Mutating a minibinder against aspartate 1-decarboxylase

The site on aspartate 1-decarboxylase, here from unclassified Actinomycetota, poses a problem of mixed chemistry. Aromatic and aliphatic side chains lie across its strands and loops, with acidic and basic residues close beside them. A binder has to cover the nonpolar surface while leaving the neighboring polar groups either a partner or access to water.

The target sequence, which may be one domain of the enzyme: MFINVLKCKIHRATVTDAQIHYQGSITIDRELMDRAGLLPFEKVMVVSLDSGERLETYVIEGRRGSGEICLNGAAARKILKGDKVIIIAFVAIDAREYRTFKPVIVHLDPNNKIIEEDAGEPDDQC

The starting design, an 84-residue minibinder: GPLTPAEKEEAIWLLMRRMFEVAMEYLEGEMNDVLAQALFNIYLRLEAPEGQKLIEELQGMSDEELAEVIKAEIEEVEAELAQQ

Predicted structure:
């Protein structure tokens, strides 16, 4: 039996730009994608910590090391430059793997740089 | 000559961004499951060990030629979905 669980979360990303004139996607710095295990064109949920708005969209690779988090298309009307967001991906796993499966949680500082933490992570329980 | 892994990664990134823009402009495409799957399929072929030849071929194409490549992949994805 397959179950859907949290694959990864990029926590408190700062939206660096919002461009309404393109089709729905989110551009994410490739360094952040690699750390989270996100692939190009993967579907993600984006949740605004500022407004509570949420949407589904597709990941586009951004320049490695840029800190880029850019909302494209209609999403740019709901989630604005400067907003703090959570970017979430889910994955289907065999239920027998549930106890050993570990999601990847990436925490960002205000400049979208990865914060390395050893313990006390607020959301490490999924 | 052969690309290093880092050079290959950069070439693929630039190429896939260009292909995304071509899809939006030339095909009036919507970013949806079909287009996302089509672009991902192309991405996987570029990432494959034998992908450098394909990278070079696509880099040499006009935007109109790239649009035809993307359109062909969309049609293959649609055909697979219709057979499920």

Every structure here is predicted, and every outcome is computed from those models rather than measured.

In the starting model, helix 1 of the binder sets E9 against target R64, W13 along target E61, G62 and R63, M16 on target F41, F20 on target I60 and M24 on target Q23. The following loop brings G29 to target Q23 and M31 to target F41 and Y58. Helix 2 meets target K43 and Y58 near its start and runs on over target L39, P40 and F41. Each trial makes one mutation in the parent, the best design so far, and only an improvement replaces that parent.

Trial 1 is Y43L, and the predicted effect is neutral. The tyrosine in binder helix 2 rests on target P40, and leucine does the same, which suggests that this contact does not need an aromatic ring. Elsewhere, the backbone hydrogen bond from binder G29 to target Q23 disappears at no evident cost. The starting design remains the parent.

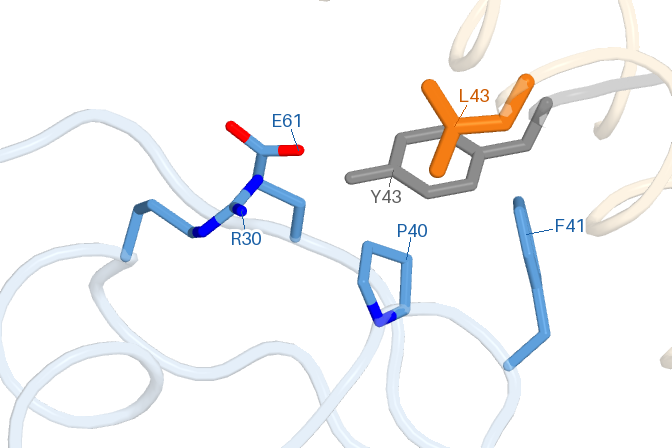
Y43L is shown with target R30, P40, F41 and E61, with the old side chain in gray, the new one in orange and target residues in blue. In every panel, a dashed line is a polar contact in that particular model; the discussion ignores those that don't recur across predictions.

Trial 2, D33A, leaves the prediction about level. Binder D33, early in helix 2, forms a salt bridge with target K43 and hydrogen bonds to target Y58. Alanine has no carboxylate to offer, and its modelled placement is uncertain. The contacts do not explain why such a well-connected side chain can be removed, and the parent keeps D33.

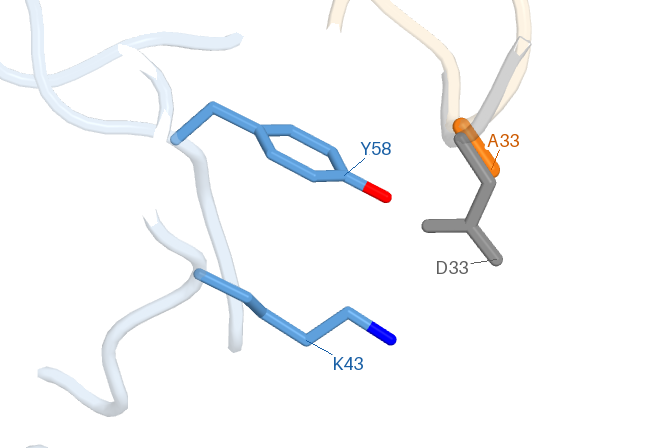
D33A is shown with target K43 and Y58.

In trial 3, F20N makes no appreciable difference to the prediction. The phenylalanine in binder helix 1 lies against target I60, whereas the smaller, polar asparagine only grazes target Y22, Q23, F41 and I60. Binder M24 gains contact with target Y22, and binder E9 is no longer near the like charge of target E61. These shifts may offset the lost packing. The mutation is not kept.

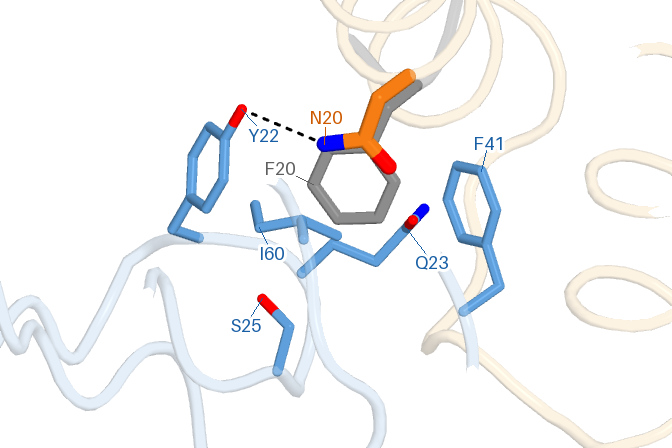
F20N appears among target Y22, Q23, S25, F41 and I60.

Trial 4 introduces L39Q into binder helix 2, and the predicted effect is negative. The leucine sits against the ring of target F41, while the glutamine cannot be placed reliably. An amide is costly to strip of water and gains little from a phenyl ring, so a nonpolar side chain probably suits this position better. Leucine stays.

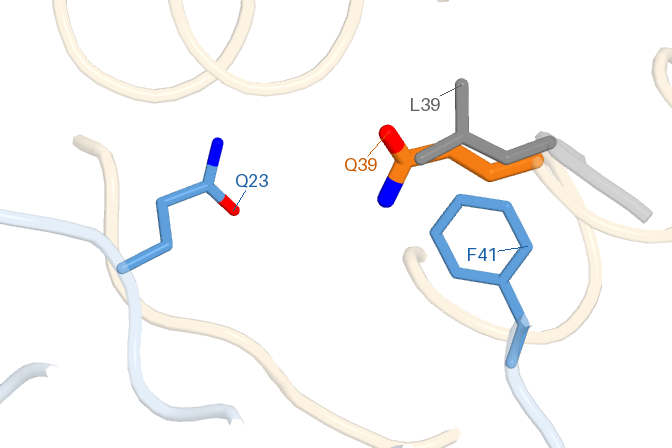
Binder mutation L39Q is shown with target Q23 and F41.

Trial 5, M16S, has a positive predicted effect. Both the methionine and the much shorter serine touch target F41 from helix 1, and the backbone hydrogen bond from binder G29 to target Q23 is lost. No new contact accounts for the gain. A smaller side chain may leave more room around the target ring, though that is only an inference. The S16 design becomes the parent.

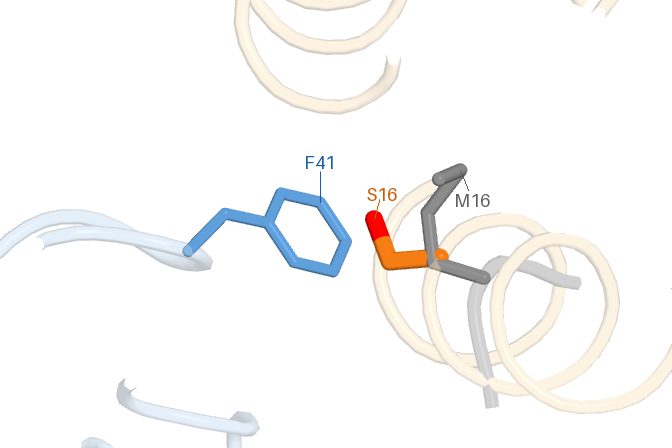
M16S is shown beside target F41.

Trial 6 is W13R, and the predicted effect is strongly positive. In the parent, the helix 1 tryptophan lies on target E61 and R63 and donates a hydrogen bond to the E61 backbone. Arginine gives up that bond and lies along target E61, G62 and R63, while binder E9 is no longer close to the like charge of target D34. A long, flexible cation may suit the surroundings of acidic E61, but no salt bridge appears, and the contacts do not explain the size of the gain. R13 joins S16 in the parent.

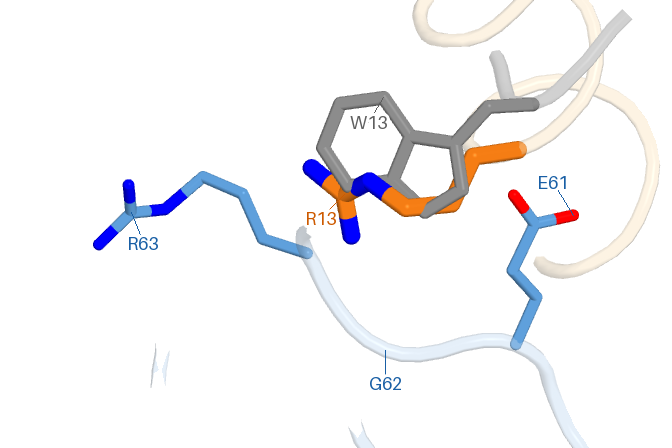
W13R is shown with target E61, G62 and R63.

For trial 7, M31Q, the predicted effect is negative. From the binder loop, methionine reaches the rings of target F41 and Y58. Glutamine is similar in length but makes no lasting contact with the target, which suggests that a polar tip is a poor match for this aromatic surface. The parent is unchanged.

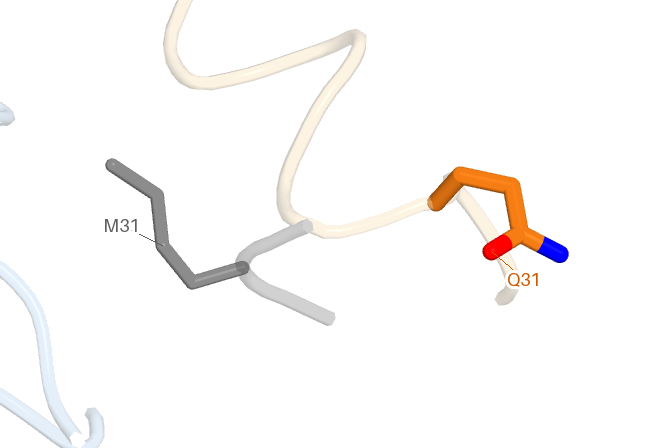
M31Q is shown with the old binder laid onto the new pose, and no target residue is near enough to be drawn.

Trial 8, E47D, is neutral in its predicted effect. Binder E47 in helix 2 forms a salt bridge with target R30, and aspartate, one methylene shorter, holds no stable contact. Binder Y43 picks up target F41, while binder E9 again comes near target D34. The salt bridge seems to contribute little, as is common for ion pairs open to water. The mutation is not carried forward.

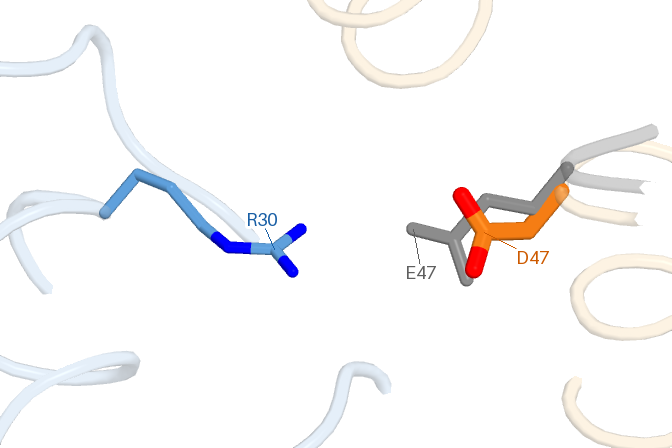
E47D is shown with target R30.

With M31I in trial 9, the prediction is essentially unchanged. Isoleucine keeps the loop's contact with target Y58 but lacks the methionine's contact with target F41. A nonpolar side chain can evidently be tolerated here without touching both rings. It brings no advantage, so M31 remains.

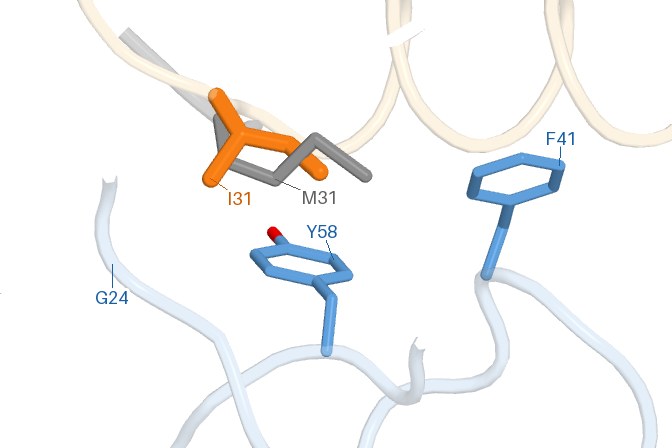
M31I appears with target G24, F41 and Y58.

Trial 10 is M31E, with a negative predicted effect. The methionine's packing on target F41 and Y58 is gone, and glutamate finds no consistent partner. Binder F20 gains contact with target F41, but this does not make up the loss. As with glutamine, the likely difficulty is a side chain that prefers water to an aromatic patch. The mutation is dropped.

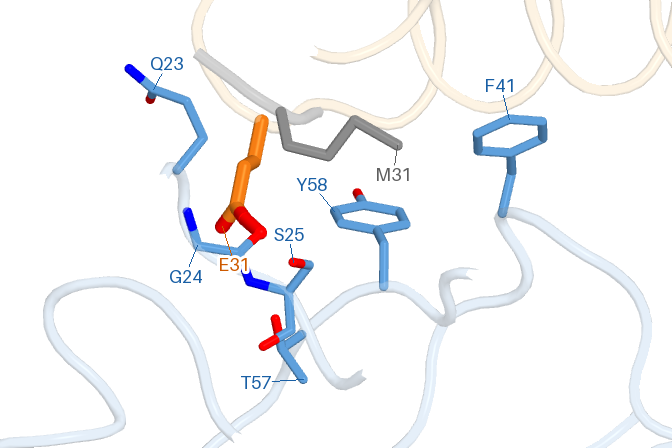
M31E is shown with target Q23, G24, S25, F41, T57 and Y58.

In trial 11, R13Y has a neutral predicted effect. Tyrosine covers target E61, G62 and R63 as arginine does. Binder R17 gains a hydrogen bond to the target E61 backbone, binder Y43 reaches target F41, and binder E9 is no longer near target E61. Positive charge therefore seems optional at position 13, and fit along this stretch may matter more. The parent retains R13.

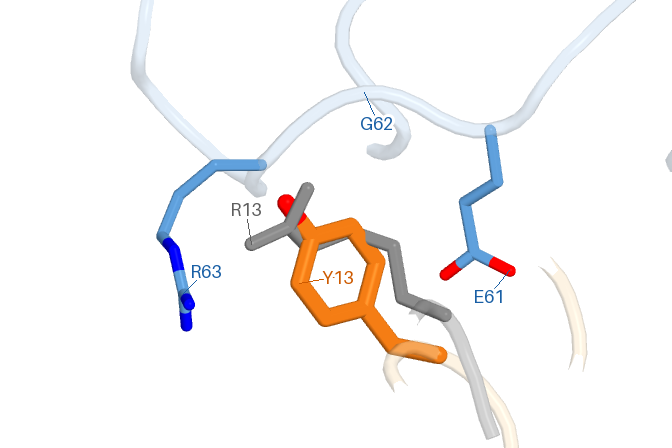
R13Y is shown beside target E61, G62 and R63.

Trial 12 makes A36G, and the predicted effect is negative. The alanine in binder helix 2 rests on target Y58, whereas glycine loses that contact and only brushes target F41. The methyl group probably fills a small space against the tyrosine ring. Glycine also tends to destabilize helices, and this trial cannot separate the two explanations. A36 stays.

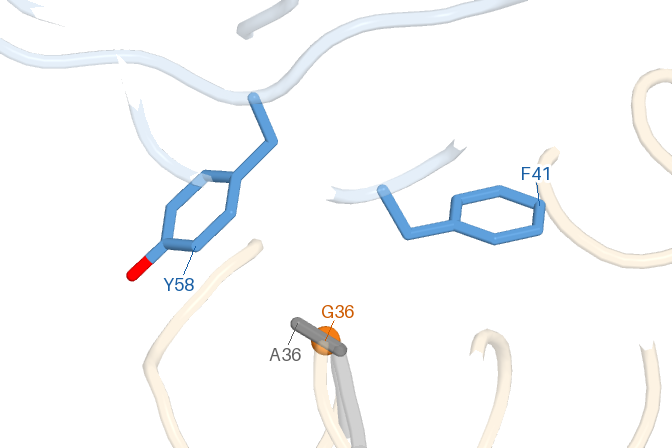
A36G is shown with target F41 and Y58.

E47I, in trial 13, leaves the prediction about where it was. The salt bridge to target R30 is lost, and isoleucine forms no persistent contact in its place. Since an acidic and a nonpolar replacement both give up this bridge without penalty, it looks dispensable. The parent is the same as before.

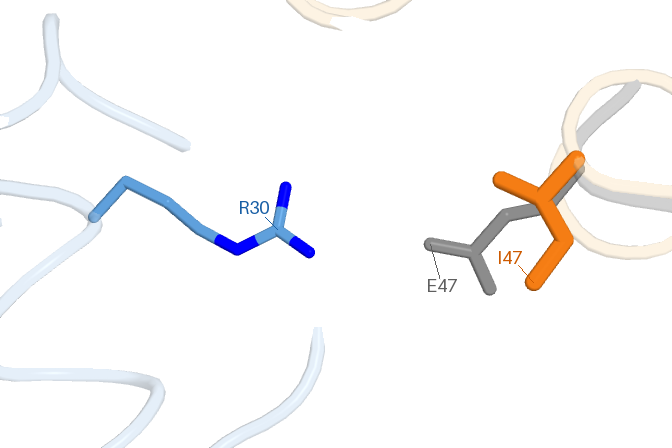
E47I appears with target R30.

Trial 14, M31L, has a negative predicted effect. Leucine touches target Y58 and loses target F41, just as the tolerated isoleucine does, so the contacts do not explain the difference between them. The two isomers branch at different carbons, which suggests that shape matters here along with nonpolar character. Methionine is retained.

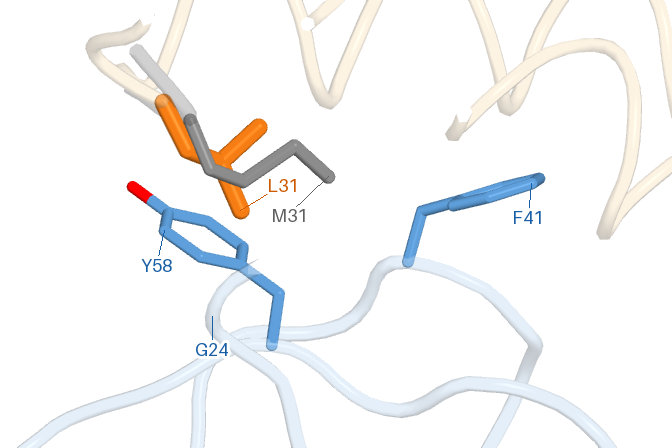
M31L is shown with target G24, F41 and Y58.

The predicted effect of R13A, in trial 15, is negative. Where arginine spans target E61, G62 and R63, alanine scarcely reaches E61, and binder F20 also loses contact with target Q23. Binder R17 bonds to the target E61 backbone and binder Y43 gains target F41, but both changes also accompany R13Y. That comparison points to lost packing as the likely cost. R13 stays in the parent.

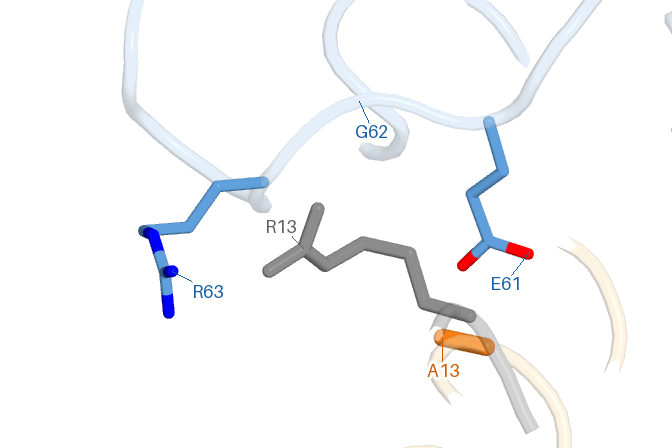
R13A appears with target E61, G62 and R63.

Trial 16 is R13D, and the predicted effect is strongly negative. Aspartate still touches target E61 but gives up G62 and R63, and its carboxylate sits close to that of E61. It does form a salt bridge with target R30, while binder S16 gains a hydrogen bond to target E61 and binder E9 is no longer near that residue. Reduced coverage and charge repulsion probably outweigh these gains, which would explain a larger loss than with alanine. The mutation is discarded.

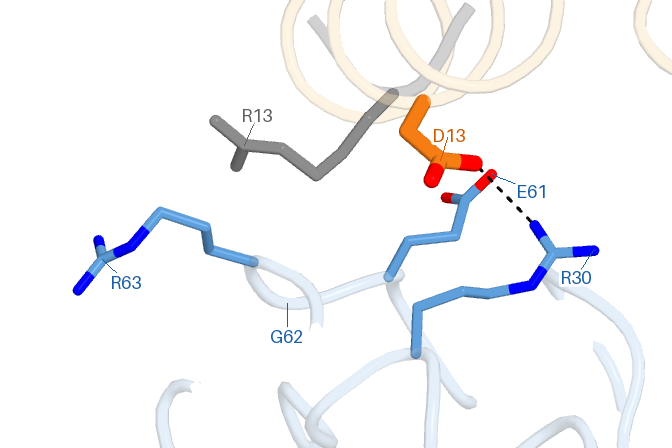
R13D is shown with target R30, E61, G62 and R63.

In trial 17, F20M has a positive predicted effect. The parent's phenylalanine contacts target Y22, Q23, S25 and I60. Methionine keeps Q23 and I60, trades Y22 and S25 for target F41, and adds a backbone hydrogen bond to Q23. Binder G29 and M31 also gain backbone hydrogen bonds to target Q23, binder R17 bonds to the target E61 backbone, and binder E9 is no longer close to target E61. The flexible, nonpolar chain may let helix and loop settle around Q23 while supplying the packing that asparagine lacks. M20 enters the parent.

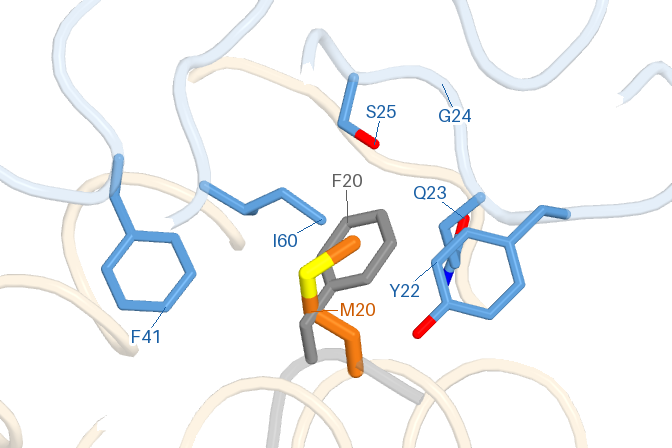
F20M is shown among target Y22, Q23, G24, S25, F41 and I60.

Trial 18 is E21P, and its predicted effect is negative. The glutamate in binder helix 1 lies against target Y22 and hydrogen bonds to it. Proline touches target Y22 and Q23 but cannot make that bond. Binder R17 and M20 gain contacts with target Y22, while the hydrogen bonds from R17 to target E61 and from binder M20 and G29 to target Q23 are lost. Proline has no backbone NH and probably distorts the helix, disturbing its neighbors. The parent keeps E21.

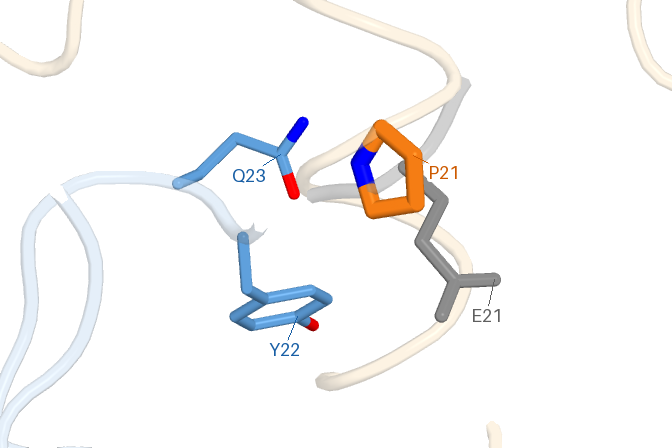
E21P is shown with target Y22 and Q23.

The best design overall is the one from trial 17, which carries M16S, W13R and F20M. It is predicted to be far better than the starting design, and its interface is modelled with confidence.

Its sequence: GPLTPAEKEEAIRLLSRRMMEVAMEYLEGEMNDVLAQALFNIYLRLEAPEGQKLIEELQGMSDEELAEVIKAEIEEVEAELAQQ

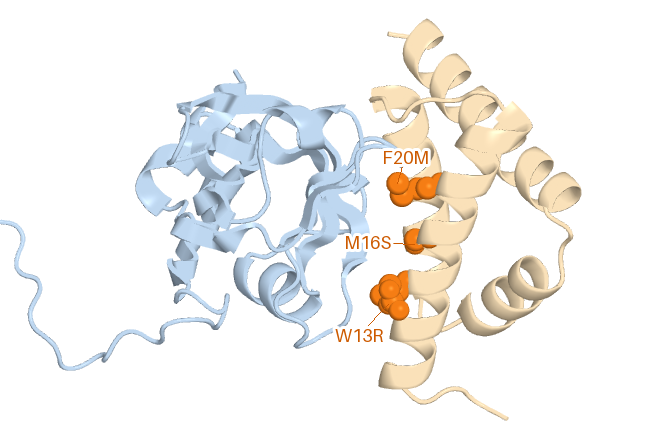
The whole final complex is shown with the target in pale blue, the binder in pale orange and the side chains that differ from the start as orange spheres.

Against this target, the predictions favor well-fitted nonpolar cover for target F41 and Y58, carried by binder positions 31, 36 and 39. Position 31 does best with methionine or isoleucine, position 36 prefers alanine to glycine, and position 39 prefers leucine to glutamine. Added bulk is not always favored near target F41, since serine does better than methionine at binder position 16 and methionine does better than phenylalanine at position 20. The latter change comes with backbone hydrogen bonds to target Q23 from both helix 1 and the loop.

Binder position 13 is favored to lie along target E61, G62 and R63, where arginine and tyrosine serve about equally and tryptophan serves much less well. Individual salt bridges appear to matter less: those from binder D33 and E47 can each be removed with little predicted change, and binder position 43 accepts leucine in the starting design. The predictions argue against a short side chain at binder position 13, above all aspartate, and against glutamine, glutamate or leucine at 31, glutamine at 39, and the helix-disrupting residues glycine at 36 and proline at 21.